Q: The target is the ribonuclease P protein component from a Chromatiales bacterium.

Target sequence: MVQRHSSEIKIAGKFIQGQGFPRQNRLTQAANFSHVFKHAQRSGDKYFTILYCRNDLNYPRLGLAIAKKRIRYAVARNRLKRIIRNSFRLAKNQLLGVDIVIMARNQSETAVNGDLFASLEQHWRIVVRINQT

Starting minibinder sequence: QDRREVLKRLREALEKELEEAEKNSSGPVSEEEEQAALQAAFAVFFELVAASNGGLDFDEFGGTVELDDDVADVLDDFFDKFERRIRKLQ

Modelled complex:
Amino acid sequence: MVQRHSSEIKIAGKFIQGQGFPRQNRLTQAANFSHVFKHAQRSGDKYFTILYCRNDLNYPRLGLAIAKKRIRYAVARNRLKRIIRNSFRLAKNQLLGVDIVIMARNQSETAVNGDLFASLEQHWRIVVRINQT
Amino acid sequence: QDRREVLKRLREALEKELEEAEKNSSGPVSEEEEQAALQAAFAVFFELVAASNGGLDFDEFGGTVELDDDVADVLDDFFDKFERRIRKLQ
Repeated sequence: MVQRHSSEIKIAGKFIQGQGFPRQNRLTQAANFSHVFKHAQRSGDKYFTILYCRNDLNYPRLGLAIAKKRIRYAVARNRLKRIIRNSFRLAKNQLLGVDIVIMARNQSETAVNGDLFASLEQHWRIVVRINQT
Repeated sequence: QDRREVLKRLREALEKELEEAEKNSSGPVSEEEEQAALQAAFAVFFELVAASNGGLDFDEFGGTVELDDDVADVLDDFFDKFERRIRKLQ
């Protein structure tokens, strides 16, 4: 936790990067997250529902919404979250300027990892088309 | 301020957005009306989630936000209702 304002940070002789980003700014940025959904679009298959829109940033943002009524067991939900995060990480350089929310459907619980990754890759290809307009 | 109150407010706010969208659906729902309903619901959804102590922190590594499982249930219920009540009017 940053204990000093920026000029006193110099006096303290130590700089902590990221500590100049107070909690109020994070909450304001979170509220603005939904504000950048200018043209919410939906892409879906038997595993996932994906909502996406352009943002005014030079990086993508991802929200995960894995409902308990779809995926009952926490272990299964955590597995899906890991797979989605890993797929997103590998694709994020293609996803610049897009906000994405991913929801899981029932069939994702029993799908093998390869099928889930293939599904996500197809969704990323659809999502990046928003940047071509 | 507690978790149960946040979830209740979120459900009520999303239901209000559904009702507003339905009022505009005497015939086929326009893409503009559909988009407005989704944007309004997303704004309310993320604002209330951010106000909870489960907050939205963006990871510098990936920019990823994970929603609480109960909050995810509320969002999922909204989209089930949206599909049935708004999209099926087309």

A: Every structure and outcome here is a computed prediction, with no experimental measurement behind it.

Q: The first round changes the binder by Q39F. Does predicted binding to the target drop?

A: Yes, it drops, so the starting design remains the baseline. Binder Q39, in helix 2, hydrogen-bonds to the backbone of target F37 and K38 and rests against K38. With phenylalanine there, the binder cannot be placed reliably. The ring cannot make those hydrogen bonds, which may be the reason.

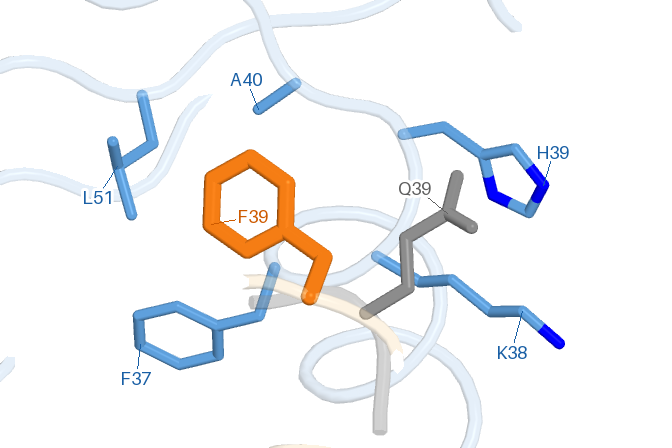
Q39F near target F37, K38 and H39, with the old side chain gray, the new one orange and target residues blue. Each close-up shows one of several predicted models, with close polar atoms joined by dashes; the description keeps to bonds found in a majority of the models.

Q: If L67K were the only difference from the baseline, would binding remain the same?

A: No, it is predicted to decrease. Binder L67, in the loop before helix 3, pairs its backbone with target L64 and lies against L64 and A65. The lysine variant has no dependable docking arrangement, plausibly because a charge suits this nonpolar patch poorly.

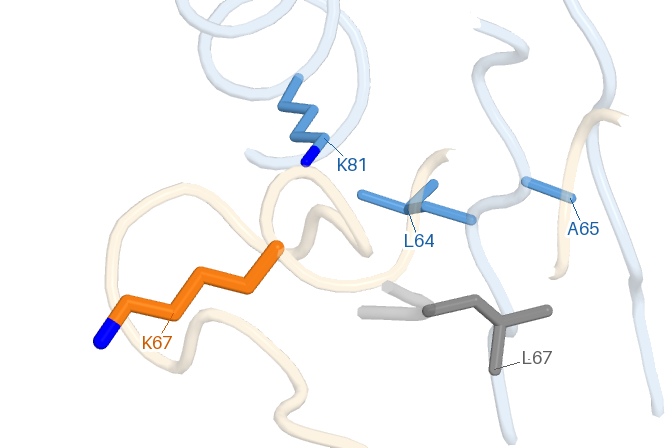
L67K beside target L64, A65 and K81.

Q: Is the D69K variant a stronger binder?

A: No, it is expected to bind about as well, and the baseline stands. In helix 3, binder D69 forms salt bridges with target R77 and K81. The lysine instead touches the target's K69 and R70, with the binder in a different pose. That rearrangement may offset the lost bridges.

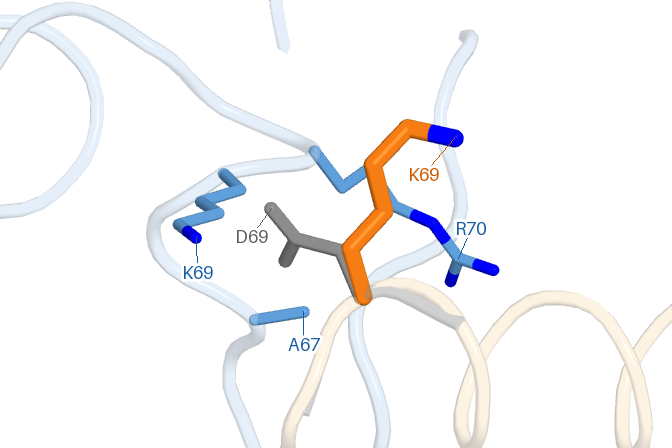
Binder change D69K with target A67, K69 and R70.

Q: Does the F42R variant bind the target more tightly than the baseline does?

A: No, less tightly, by prediction. Binder F42, in helix 2, sits against target F37 and L51, whereas the arginine variant yields no trustworthy pose. A long, positive side chain is probably unwelcome at a hydrophobic spot on an already basic target.

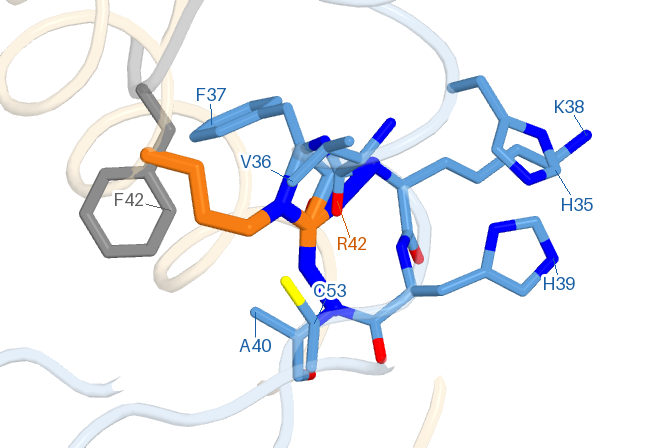
F42R near target V36, F37, K38 and A40.

Q: Would L38M hurt how this binder sticks to the target?

A: No, the prediction shows no real effect, and the change is not kept. Binder L38, in helix 2, touches target A40, while methionine finds no consistent partner. The pose shifts, parting binder A72 from target I66 and binder F79 from target L51, so these contacts appear dispensable.

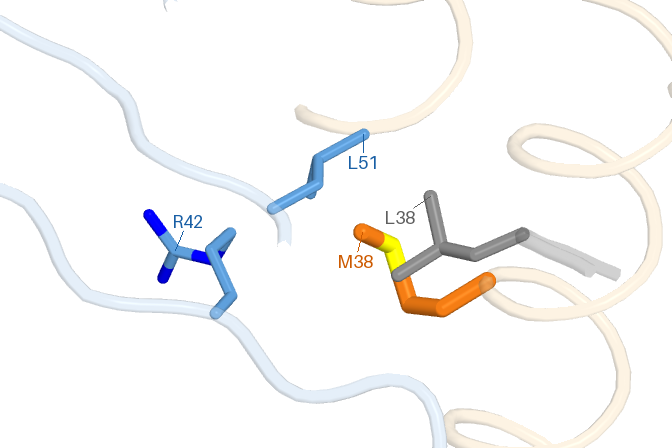
L38M with target R42 and L51.

Q: Judge the F61I variant: does binding to the target drop?

A: No, modelled binding holds steady, and the baseline is unchanged. Binder F61, in the loop, uses its backbone to hydrogen-bond to target K92. In a shifted pose, isoleucine makes a backbone bond to target R85 and leans on it, apparently an even trade.

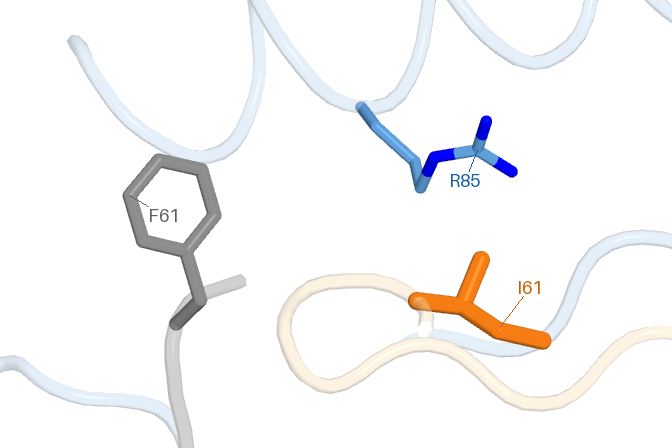
F61I next to target R85.

Q: With F42G as the only difference from the baseline, would binding remain the same?

A: Yes, it is predicted to stay about the same, and F42 is retained. Glycine gives up the ring's packing against target F37 and L51 and only grazes F37. As the pose shifts, though, binder F58 reaches target L62 and binder L75 reaches target F37, which may compensate. This suggests that the trouble with F42R lies more in adding arginine than in removing the ring.

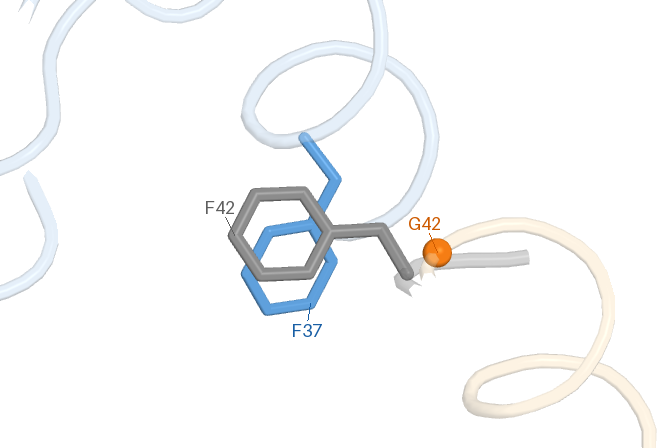
F42G beside target F37.

Q: Is the G62A/E66D variant a stronger binder?

A: No, it is predicted to be weaker, and it is set aside. In the binder's loop, G62 just brushes target P60, F88 and K92, while E66 lies against target L64 and K81 and forms a salt bridge with R85. The variant's placement is uncertain. Aspartate may be too short, or alanine may restrict the loop, but this round cannot separate the two.

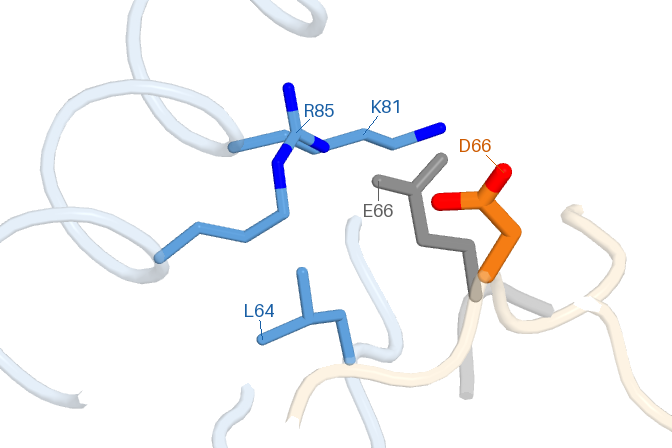
E66D with target L64, K81 and R85.

Q: Does F58W/F79M bind the target more tightly than the baseline does?

A: Yes, far more tightly in the prediction, and it becomes the baseline. In the loop, binder F58 contacts target F33 and R61, and the larger tryptophan contacts R61 and D99. In helix 3, binder M79 keeps the phenylalanine's partners, target L51 and M103. The pose shifts, and binder T64 loses target L64 while binder D70 loses its salt bridge to target K68. A broader ring and a more flexible hydrophobic side chain may fit better, but the contacts do not explain so large a gain, and neither change can be credited alone.

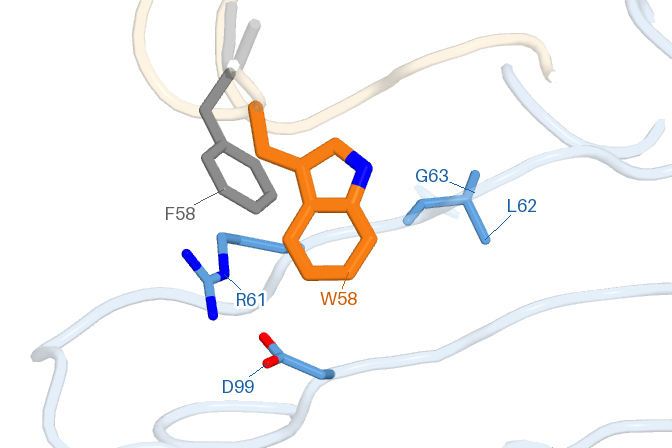
F58W near target R61, L62 and D99.

Q: Would D69Y hurt the binder's hold on the target?

A: Yes, it is predicted to hurt, so aspartate stays. In this baseline, binder D69 touches target K68 and forms a salt bridge with R77. Tyrosine lies against both and hydrogen-bonds to target K81, in a different pose. Since lysine is tolerated here in the starting design, lost negative charge is an incomplete explanation; the bulky ring or the new pose may matter.

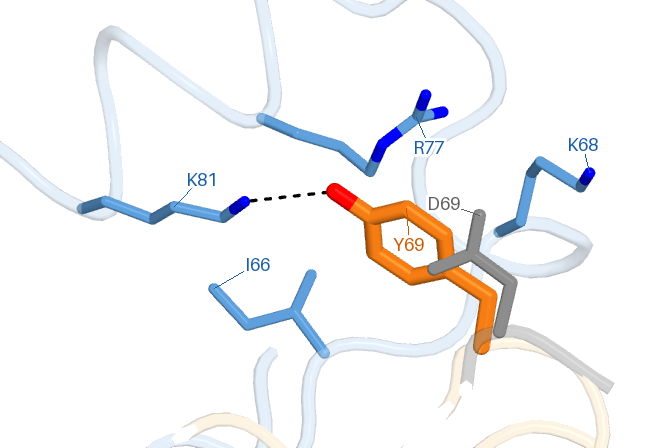
D69Y among target K68, R77 and K81.

Q: Take E47Y/E66K: does binding drop?

A: Yes, computed binding drops sharply, and neither change is kept. Binder E47, in helix 2, touches target F33, while tyrosine has no lasting contact. Binder E66 forms salt bridges with target K81 and R85, whereas lysine puts a positive charge near R85. Repulsion is a likely contributor, though its share is not isolated.

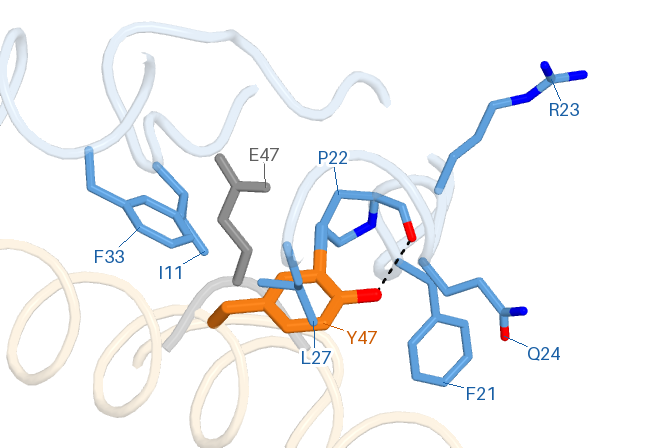
E47Y with target F21, L27 and F33.

Q: If V65Q alone distinguished a variant from the baseline, would binding remain the same?

A: No, it is expected to increase, and V65Q joins the baseline. Binder V65, in the loop, pairs its backbone with target L62 and L64. In a different pose, glutamine keeps the L64 pairing, nestles against target F21, R26, L64 and R85, and hydrogen-bonds to R85. Its longer reach and polar tip seem to add a side-chain anchor to a backbone contact.

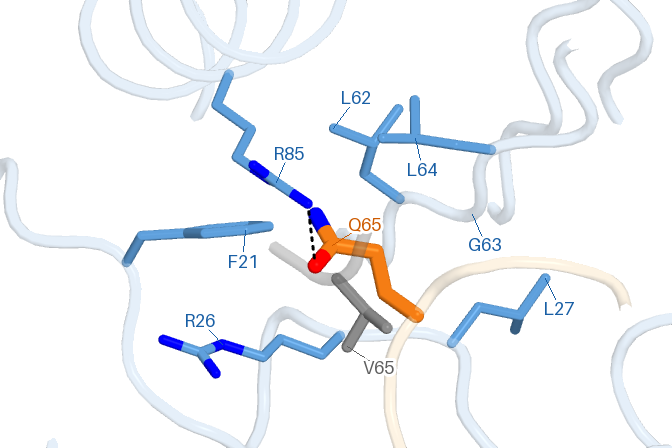
V65Q among target F21, R26, L64 and R85.

Q: Is Q39S/D73I a stronger binder?

A: No, it is predicted to be much weaker, so the baseline stays. Serine at binder position 39 keeps the hydrogen bond to the backbone of target K38 but loses the packing. Binder D73, in helix 3, hydrogen-bonds to the backbone of target K68 and K69, while isoleucine merely rests against A67 and K69. Either loss, or both, could be responsible.

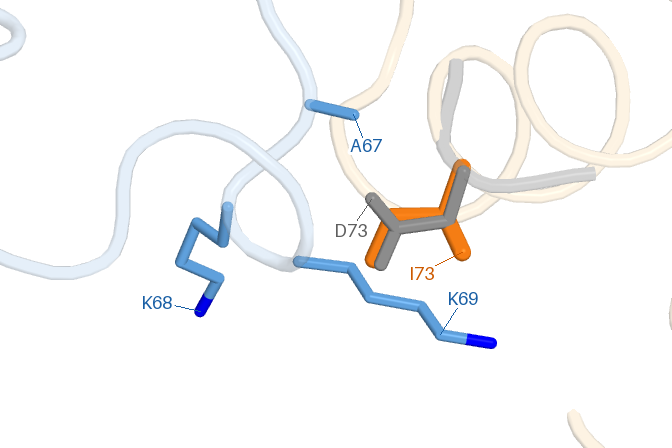
D73I beside target A67, K68 and K69.

Q: Does the D76T variant bind more tightly than the baseline?

A: Yes, more tightly as modelled, and D76T is carried forward. Binder D76, in helix 3, touches target A67 and R70 and forms a salt bridge with R70; threonine keeps only the packing against R70. Elsewhere, binder Q35 gains target Q41, while binder Q39 gains target H39 and takes over from Q35 in bonding to the backbone of target A40. Binder D73 loses its bonds to the target backbone. The small neutral residue may let helix 2 settle better, but these mixed gains and losses give no clear cause.

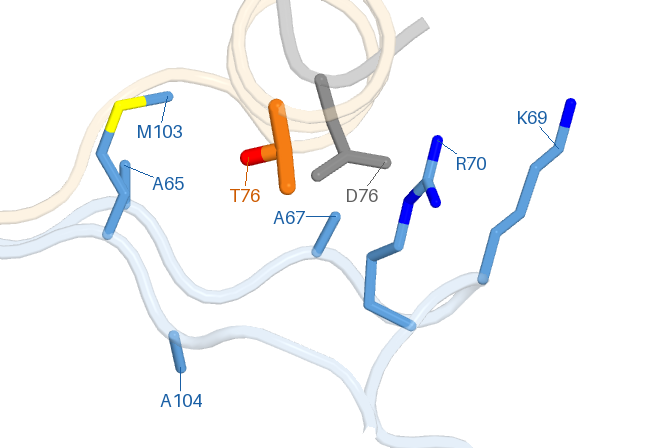
D76T near target A67, R70 and M103.

Q: Would G62D hurt how the binder sticks?

A: No, little effect is predicted, and glycine stays. Binder G62 has no regular target partner in this baseline, and aspartate only skims target T28 and Q29. The position seems peripheral in this pose.

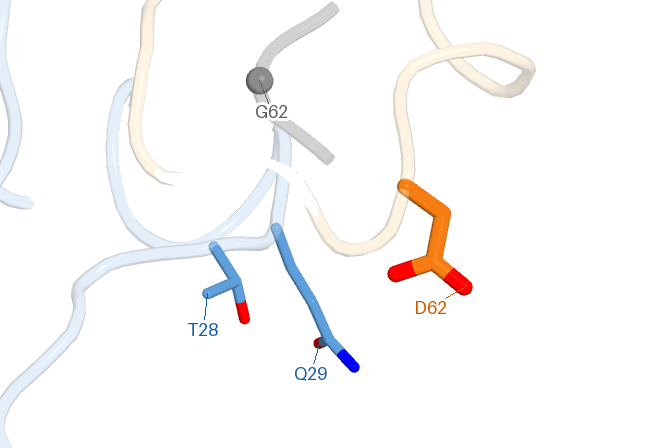
G62D with target T28 and Q29.

Q: Judge F46S: does binding to the target drop?

A: Yes, predicted binding drops, so F46 remains. This binder residue in helix 2 lies against target S34 and F37, while serine touches S34 and K38. Binder Q39 also loses its packing against target K38 and H39. New contacts from binder Q35, F45 and L75 apparently fail to make up for this and for the ring's lost contact with target F37.

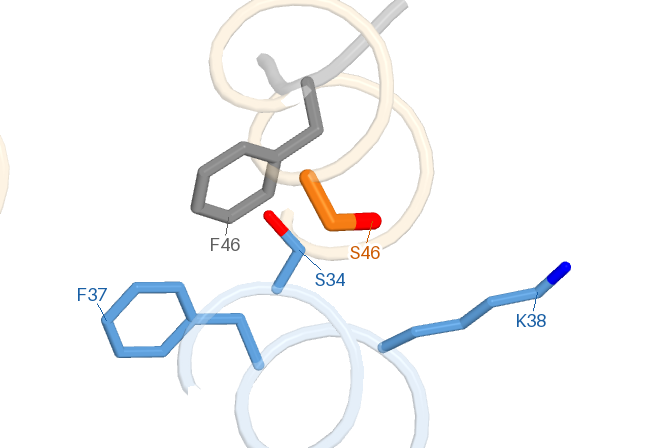
F46S beside target S34, F37 and K38.

Q: If F42H/L75P were all that differed from the baseline, would binding remain the same?

A: No, it is predicted to fall steeply, and the pair is discarded. Binder F42 covers target F37 and L51, and binder L75, in helix 3, also meets F37. No convincing bound arrangement emerges for the variant. Proline may disrupt the helix and histidine brings polarity to a hydrophobic patch, but their effects cannot be told apart.

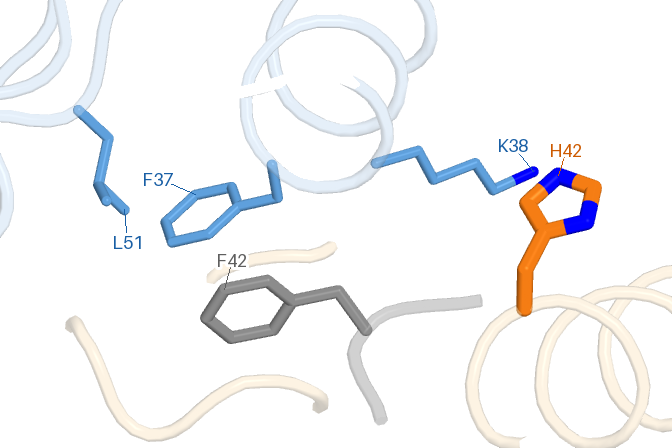
F42H with target F37, K38 and L51.

Q: Is the L75Y variant a stronger binder?

A: No, it is expected to be far weaker, and leucine stays. Binder L75 rests against target F37, but with tyrosine the binder has no reliable placement. The space probably suits a moderate aliphatic side chain better than a large ring with a hydroxyl group.

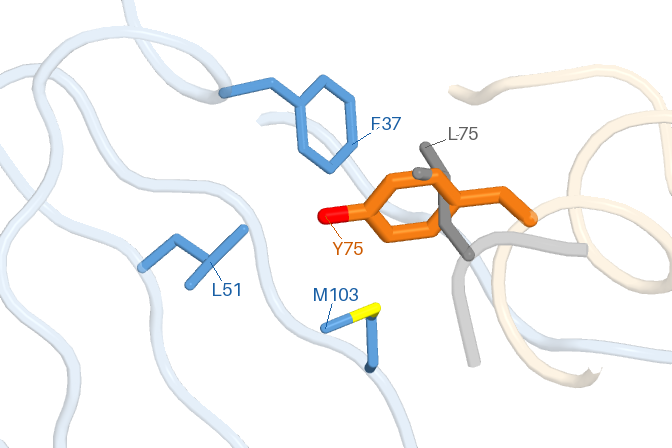
L75Y near target F37, L51 and M103.

Q: Does T76W bind the target more tightly than the baseline does?

A: No, much less tightly by prediction, so threonine is kept. Binder T76 touches target R70, and tryptophan extends this to M103, A104 and R105, while binder D73 gains target A67. However, binder Q35 loses target Q41, and binder Q39 loses target H39 and A40. These are the contacts that appear with D76T, suggesting that bulk here pries helix 2 out of position.

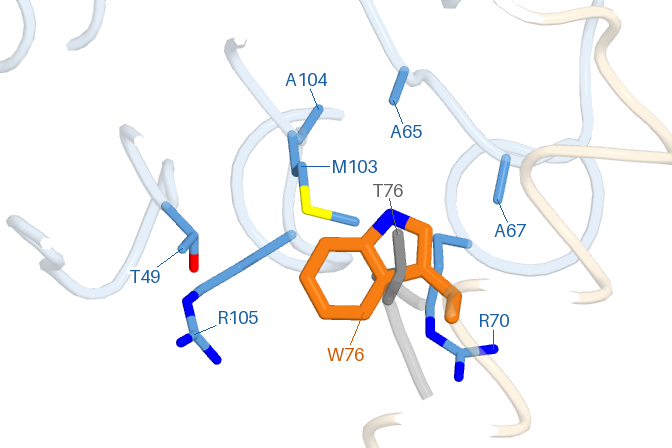
T76W among target R70, M103, A104 and R105.

Q: Which design comes out best overall?

A: The one carrying F58W/V65Q/D76T/M79 in place of F79, that is, F58W/V65Q/D76T/F79M. It is predicted to bind far better than the start, with a confidently modelled interface.

Final sequence: QDRREVLKRLREALEKELEEAEKNSSGPVSEEEEQAALQAAFAVFFELVAASNGGLDWDEFGGTQELDDDVADVLTDFMDKFERRIRKLQ

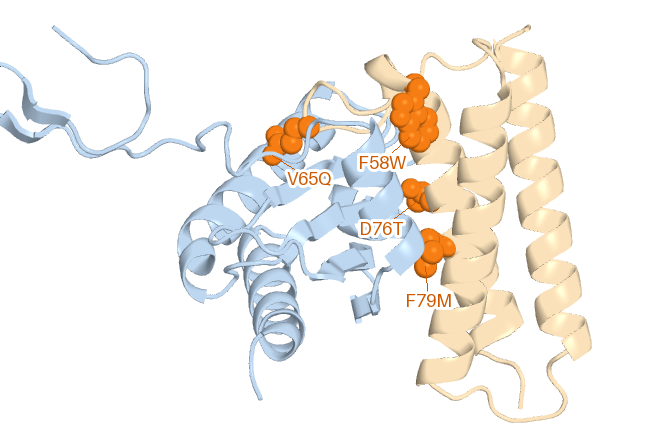
The whole final complex, with the target pale blue, the binder pale orange and the side chains that differ from the start as orange spheres.

Q: What does this target want from a binder?

A: The predictions favor a hydrophobic center with acidic residues around it. Binder F42, F46, L67 and L75 gather around target F37. They favor an aromatic ring at 46 and leucines at 67 and 75, while the ring at 42 is dispensable, at least in the starting design. Binder W58 and M79 are favored as a pair.

In the binder's loop, the favored arrangement pairs the backbones of positions 65 and 67 with target L64, with glutamine at 65 reaching target R85. Binder Q39 adds hydrogen bonds to the target backbone. Binder E66 forms salt bridges with target K81 and R85, and binder D73, D77 and D80 meet the basic patch of target K69, R70 and R105. Not every salt bridge is needed, since small, neutral threonine is preferred at binder position 76.

The predictions argue against positive charge at binder positions 42 and 67, and probably 66, and against large aromatic residues at 39, 69, 75 and 76, even where they add local contacts.